# Editing a minibinder against an SRPBCC domain-containing protein

The target was an SRPBCC domain-containing protein from a Chloroflexia bacterium. Its site lay along helices and loops toward the C-terminal end of the sequence shown.

Target sequence: MIHKIHGELIVDDYGMVTCRFERVLPYPAARVWRHLVDRRHLHEWLTSEPGGFIRPRAGSPVHLPTIGGAVIRGEVIDYEAERYLAIGWESADWLGGIVEWTLTPQEGETALAFQHSDERMGSSQATRTLANWHLALDMFEESLAGRPRTWNRDAWQEYFLHYVRTLPHAELQ

Starting minibinder, 78 residues: MIILFVDKKDGKYILEVFELTKDSKGNPEELGKFEIPEINITEEELYKIYLEKSEESGIKLSEKNKEEIKEALKEIFK

Folding the sequences together gives this model.
Amino acid sequence: MIHKIHGELIVDDYGMVTCRFERVLPYPAARVWRHLVDRRHLHEWLTSEPGGFIRPRAGSPVHLPTIGGAVIRGEVIDYEAERYLAIGWESADWLGGIVEWTLTPQEGETALAFQHSDERMGSSQATRTLANWHLALDMFEESLAGRPRTWNRDAWQEYFLHYVRTLPHAELQ
Amino acid sequence: MIILFVDKKDGKYILEVFELTKDSKGNPEELGKFEIPEINITEEELYKIYLEKSEESGIKLSEKNKEEIKEALKEIFK
Repeated sequence: MIHKIHGELIVDDYGMVTCRFERVLPYPAARVWRHLVDRRHLHEWLTSEPGGFIRPRAGSPVHLPTIGGAVIRGEVIDYEAERYLAIGWESADWLGGIVEWTLTPQEGETALAFQHSDERMGSSQATRTLANWHLALDMFEESLAGRPRTWNRDAWQEYFLHYVRTLPHAELQ
Repeated sequence: MIILFVDKKDGKYILEVFELTKDSKGNPEELGKFEIPEINITEEELYKIYLEKSEESGIKLSEKNKEEIKEALKEIFK
């Protein structure tokens, strides 16, 4: 797929900031799920090295050395095989809050809804978060296709500049 | 390239200035972050305040950086 599907920034009445993506993936939910949680596939799209993991039960630790160099340490908040994954973590820099994947099976395809929510995300963090996840989800799709690619700075910069230009200069509380 | 973010929070403007370079890898370099009271402020007044705060904080801005910041503030206030 060559069409780029941009993320959306949602700010609710209580100041919660959500970066949201929606993708339709031409694979069964079981395949999408394996690429999301299997440590072997995490290295294809999310982590910089093979040592990253997500353990498959609520309260379990998460360790994700990301391609950008940050190491995400956190825990699984909720886990429903082939349907839903919620991870919470604390970060010193730009990530904190809750990240959610929702998989809805649709006749041999899977509708993916992805969200990253945090009540303290300012405009710069939201823009970077959207750019980072946009590229990560593109790489996730390439992993699903059996054609994993390396992290591409030009693609990231294109997405980052897109969000810089298109996101509203909204009050983020 | 200079990227400016302006947020409004609790009656204040929060300005963050970043530089996007060829070495950026999902983490642009932050050049400064400041809080400024919200008081009928124009983009030119905000620019002057940003320059003053930068100087007070010991942040060195090139003439190119200053021009880029001024242009970024104009875009935000459109």

Each candidate was made by editing the running best. All structures, and all gains, losses and ties in binding, were computational estimates rather than measurements.

## The second strand and its adjoining loop

Changing L to K at position 20 was predicted to lower affinity sharply. On the binder's second strand, L20 had rested against target W156, Q157, F160 and L161, whereas the lysine candidate could not be placed reliably. Burying a charge in this largely hydrophobic patch was probably costly.

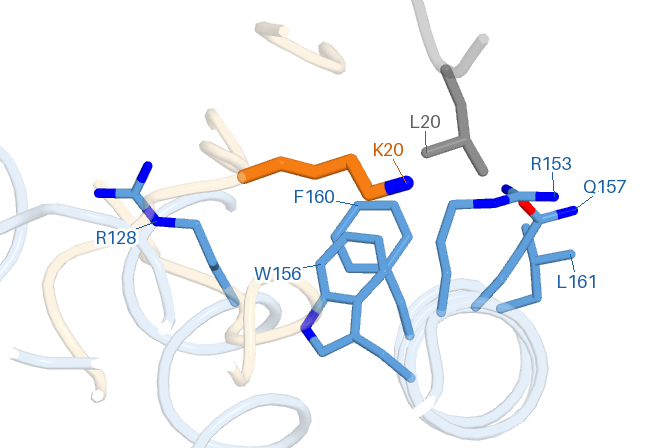
L to K at position 20, overlaid on the earlier pose, with the old side chain gray, the new one orange and target residues, including W156, F160 and L161, blue. Here and below, any dashes link polar atoms that lie close in one sampled model; the discussion ignores those that don't recur across predictions.

With K to I at position 25, the target was engaged about as well in the model as by the running best. Both side chains lay against target W151 from the binder's loop, suggesting that this contact needed no charge. The backbone of binder T21 gained a hydrogen bond to target Q157, but the edit was not kept.

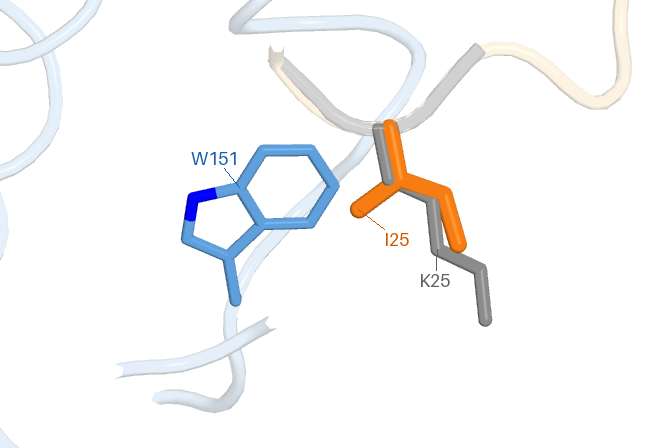
K to I at position 25, beside target W151.

Together, D to E at position 23, Y to L at position 47 and K to N at position 60 were expected to improve binding. None of the original residues had steadily touched the target, and position 47 in the first helix and loop position 60 still did not. Binder E23 now grazed target R153, and the backbone of neighboring S24 hydrogen-bonded to that arginine. No single edit could be credited, and all three were carried forward.

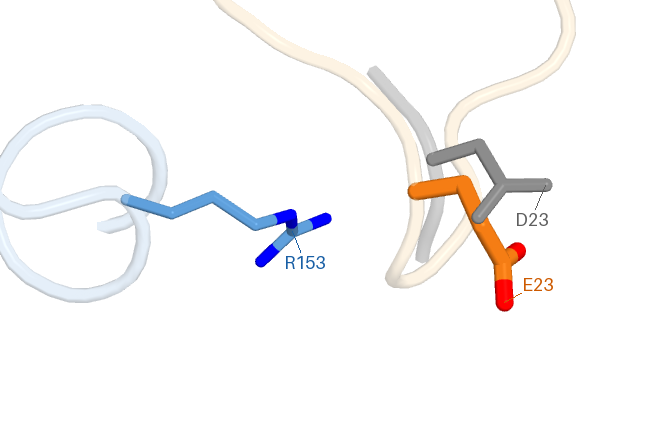
D to E at position 23, beside target R153.

For K to G at position 25, the prediction was favorable, and the edit joined the running best. Glycine gave up target W151 and only brushed target R153. Binder L20 also lost target W156, and binder T21 and K22 lost backbone hydrogen bonds to R153. These contacts did not explain the gain, though glycine may have eased strain in the loop.

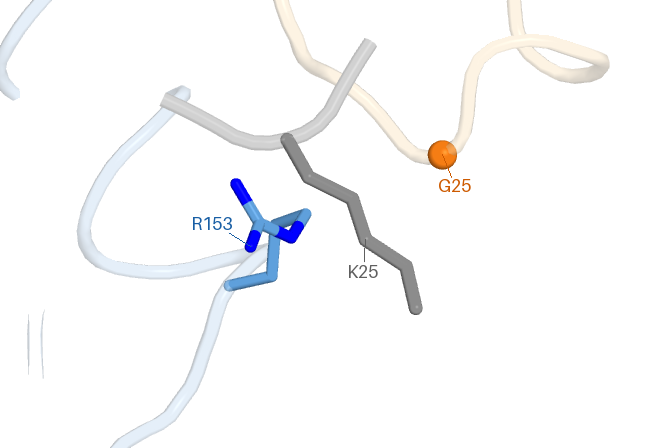
K to G at position 25 near target R153, with the old binder overlaid on the new pose.

## Around the target's C-terminal tail

A binder carrying I to R at position 2, V to N at position 6 and A to Q at position 72 was predicted to lose much of its affinity. On the first strand, binder I2 and V6 had made backbone-to-backbone hydrogen bonds with target Q173 and H169, respectively, while binder A72 had touched target E171. No dependable complex emerged. The polar replacements may have unsettled the strand, but their effects were not separated.

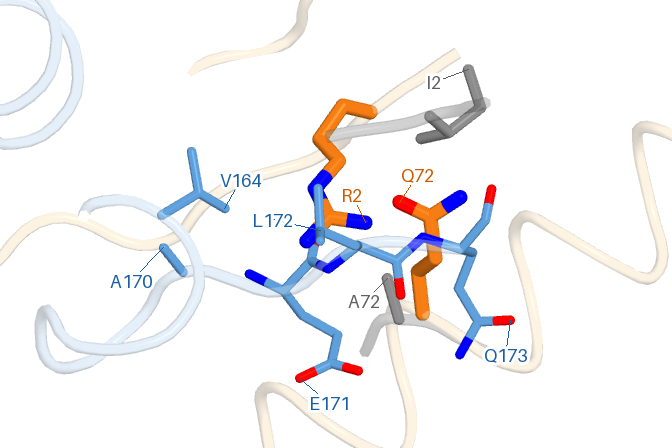
I to R at position 2 and A to Q at position 72, overlaid on the earlier pose near target E171 and Q173.

With A to K at position 72, modelled engagement was worse than for the running best. Alanine on the binder's second helix had sat against target E171. Lysine did not pair with that acid and merely skimmed target H169, perhaps because a long side chain fitted poorly there.

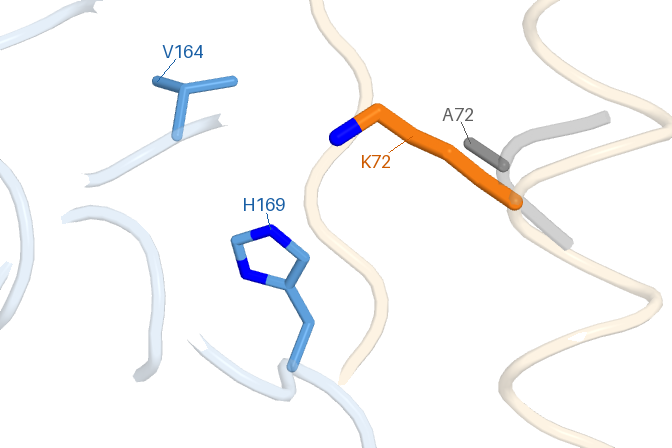
A to K at position 72 near target V164 and H169, with the old binder overlaid on the new pose.

Combining I to Y at position 2, L to R at position 4 and E to I at position 16 was expected to weaken binding greatly. Binder I2 and L4 had paired with the backbone of target Q173 and E171, and binder E16 had hydrogen-bonded to target S124. The candidate found no convincing placement. Isoleucine could not supply a side-chain hydrogen bond, though any of the edits might have contributed.

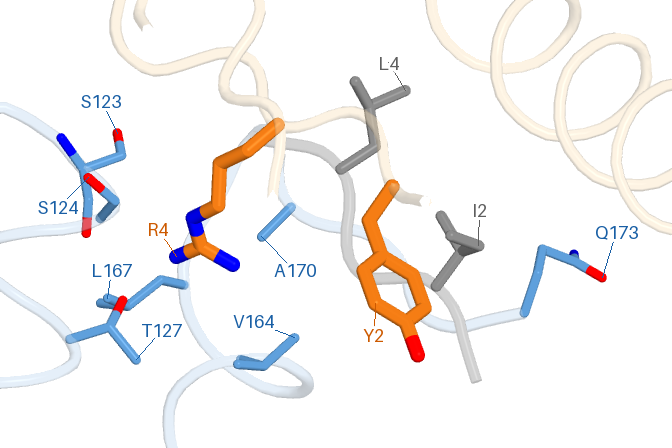
L to R at position 4 and I to Y at position 2, overlaid on the earlier pose near target V164, A170 and Q173.

## The loop against the target's helices

For F to W at position 18, P to Y at position 28 and E to R at position 75, the prediction was strongly unfavorable. The binder shifted, and where its F18 had pressed against target S124, tryptophan only grazed S124 and R128. Binder Y28 retained proline's contacts with target W156 and F160 but lost R128. Binder R75 left target E171, ending a like-charge approach. Any relief was possibly outweighed by the bulkier rings.

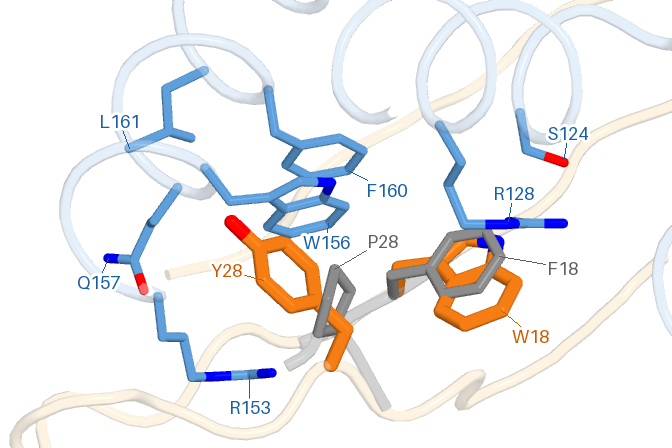
P to Y at position 28 and F to W at position 18, among target S124, R128, W156 and F160.

When the binder carried M to Q at position 1, N to Q at position 27 and P to Y at position 28, its computed affinity fell steeply. Binder M1 had made only glancing contacts, N27 had hydrogen-bonded to target R153, and P28 had nestled against target R128, W156 and F160. The new arrangement was uncertain. Tyrosine's recurrence cast suspicion on it without isolating its effect.

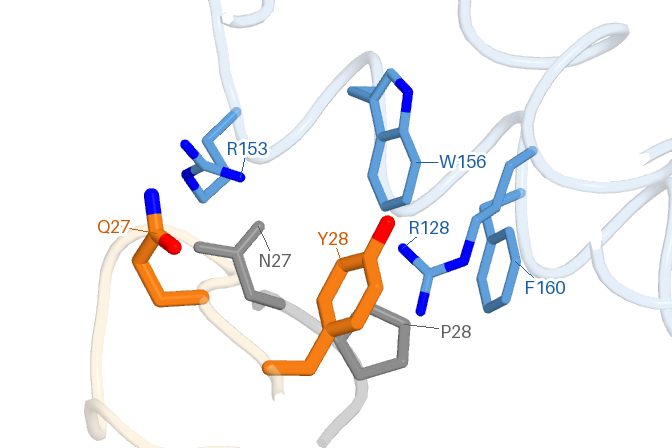
P to Y at position 28 and N to Q at position 27, overlaid on the earlier pose near target R128, R153, W156 and F160.

## Along the strands and back to the loop

With D to S at position 7, the target was predicted to be engaged less well than by the running best. On the first strand, binder D7 had hydrogen-bonded to both the backbone and side chain of target S123. Serine scarcely reached target S123 and L172, and was probably too short to replace the carboxylate.

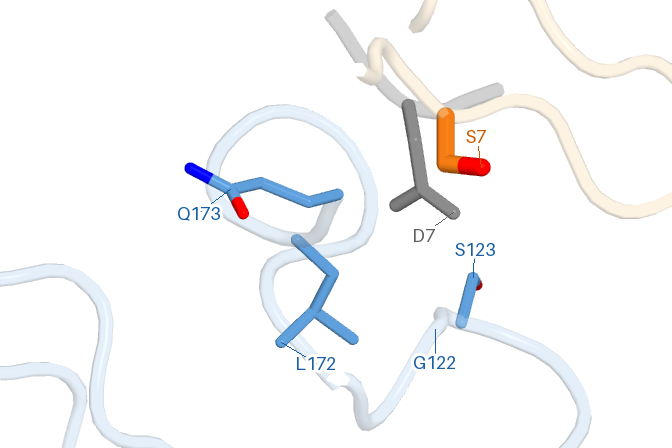
D to S at position 7, near target G122, S123 and L172.

L to P at position 4 was expected to strengthen binding, and was carried forward. Proline, which has no amide hydrogen, lost leucine's backbone hydrogen bond to target E171 and made no lasting contact itself. Elsewhere, binder K9 settled against target R120 and binder L20 regained target W156. The benefit therefore seemed indirect, perhaps through a reseating of the first strand.

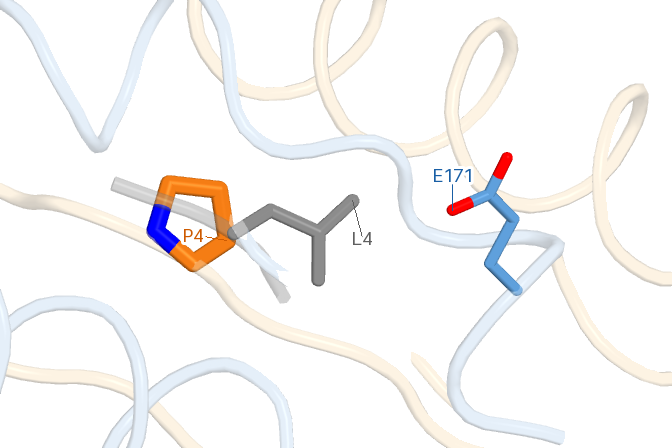
L to P at position 4, with target E171.

The computed effect of E to H at position 16 was strongly unfavorable. Glutamate on the second strand had hydrogen-bonded to target S124, which histidine hardly touched. Binder M1 gained contact with target L161, and a backbone bond to target R153 passed from binder E23 to K22. The lost bond to serine seemed the likeliest cause.

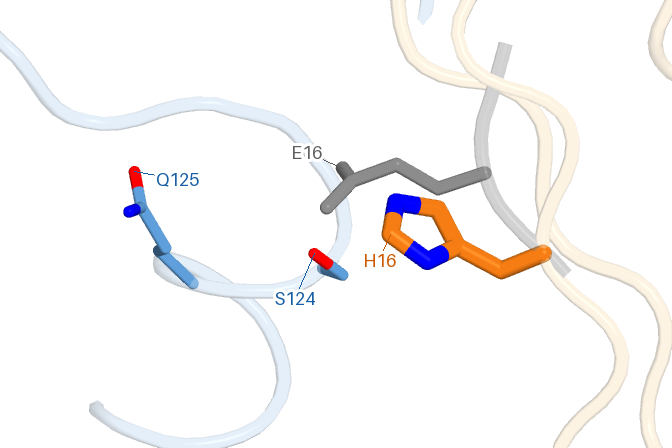
E to H at position 16, beside target S124 and Q125.

A binder carrying F to L at position 5 was predicted to have far lower affinity. The ring of binder F5 had covered target S123, S124 and T127, and with leucine no trustworthy pose was found. A smaller, branched side chain presumably could not replace that flat surface.

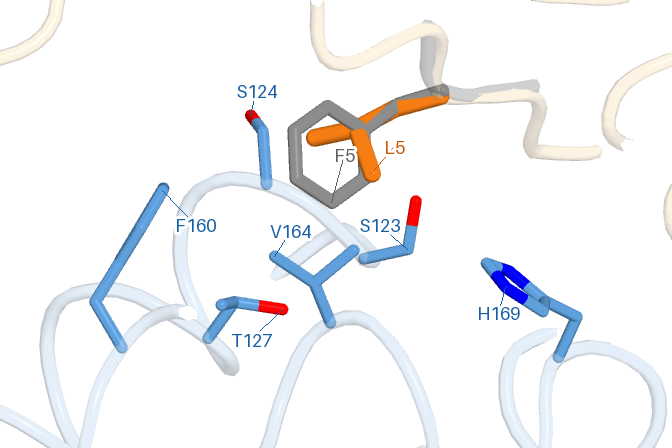
F to L at position 5, overlaid on the earlier pose near target S123, S124 and T127.

With F to A at position 5, T to V at position 21 and I to L at position 76, modelled engagement was far worse than for the running best. Binder T21 had bonded through its backbone to target Q157, and binder I76 had leaned on target Q173. This candidate also lacked a reliable placement. Given the leucine result at position 5, losing the ring may have been enough.

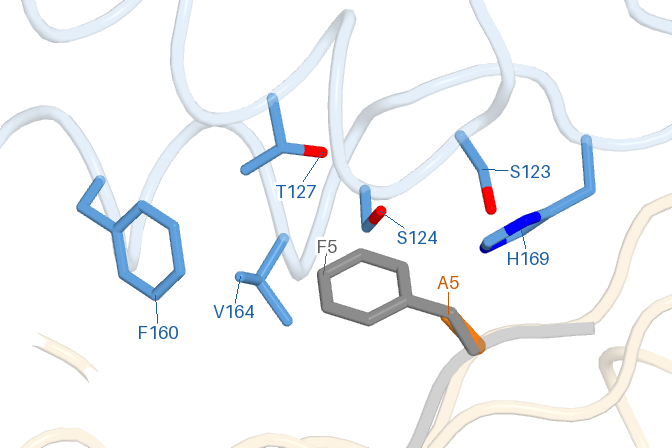
F to A at position 5, overlaid on the earlier pose near target S123, T127 and F160.

P to D at position 28 was expected to weaken binding severely. Aspartate lost proline's contact with target F160 and only brushed R128 and W156. Binder K9, T21 and E23 lost their respective partners, target R120, Q157 and R153, although T21 found R153 and binder M1 met target L161. A carboxylate probably suited the aromatic surface less well than proline's compact, rigid ring.

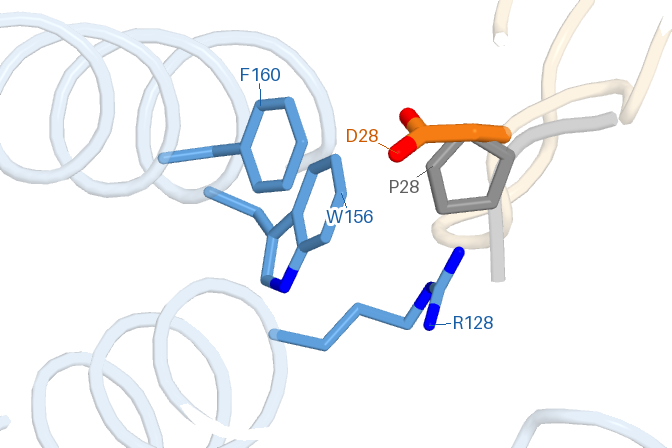
P to D at position 28, beside target R128, W156 and F160.

## The whole interface

The best design carried L to P at position 4, D to E at position 23, K to G at position 25, Y to L at position 47 and K to N at position 60. It was predicted to bind far better than the start, with a confidently modelled interface.

Final sequence: MIIPFVDKKDGKYILEVFELTKESGGNPEELGKFEIPEINITEEELLKIYLEKSEESGINLSEKNKEEIKEALKEIFK

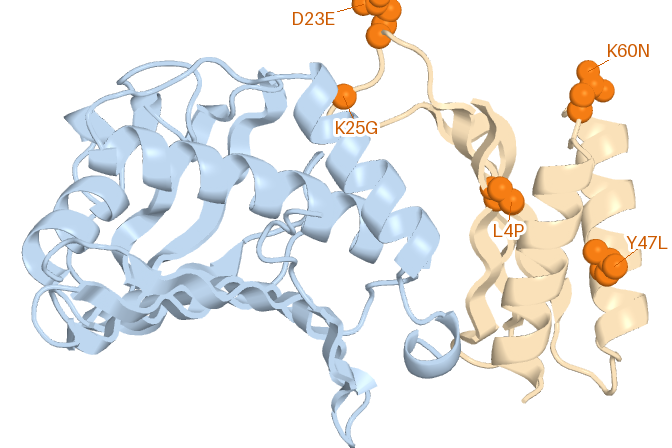
The final complex, with the target pale blue, the binder pale orange and side chains differing from the start as orange spheres.

The predictions favored nonpolar binder residues against the target's helices: aromatic F5 over target S123 and T127, and L20 and compact P28 on target W156 and F160. Binder I3 and F18 added packing but were never tested alone. Beside them, the favored hydrogen-bonding groups were the carboxylates of binder D7 and E16, facing target S123 and S124.

They also favored proline at binder position 4, glycine at 25 and alanine over lysine at 72. The edits to avoid were those that put charge on the aromatic patch, removed the ring at position 5 or gave up either serine-binding carboxylate.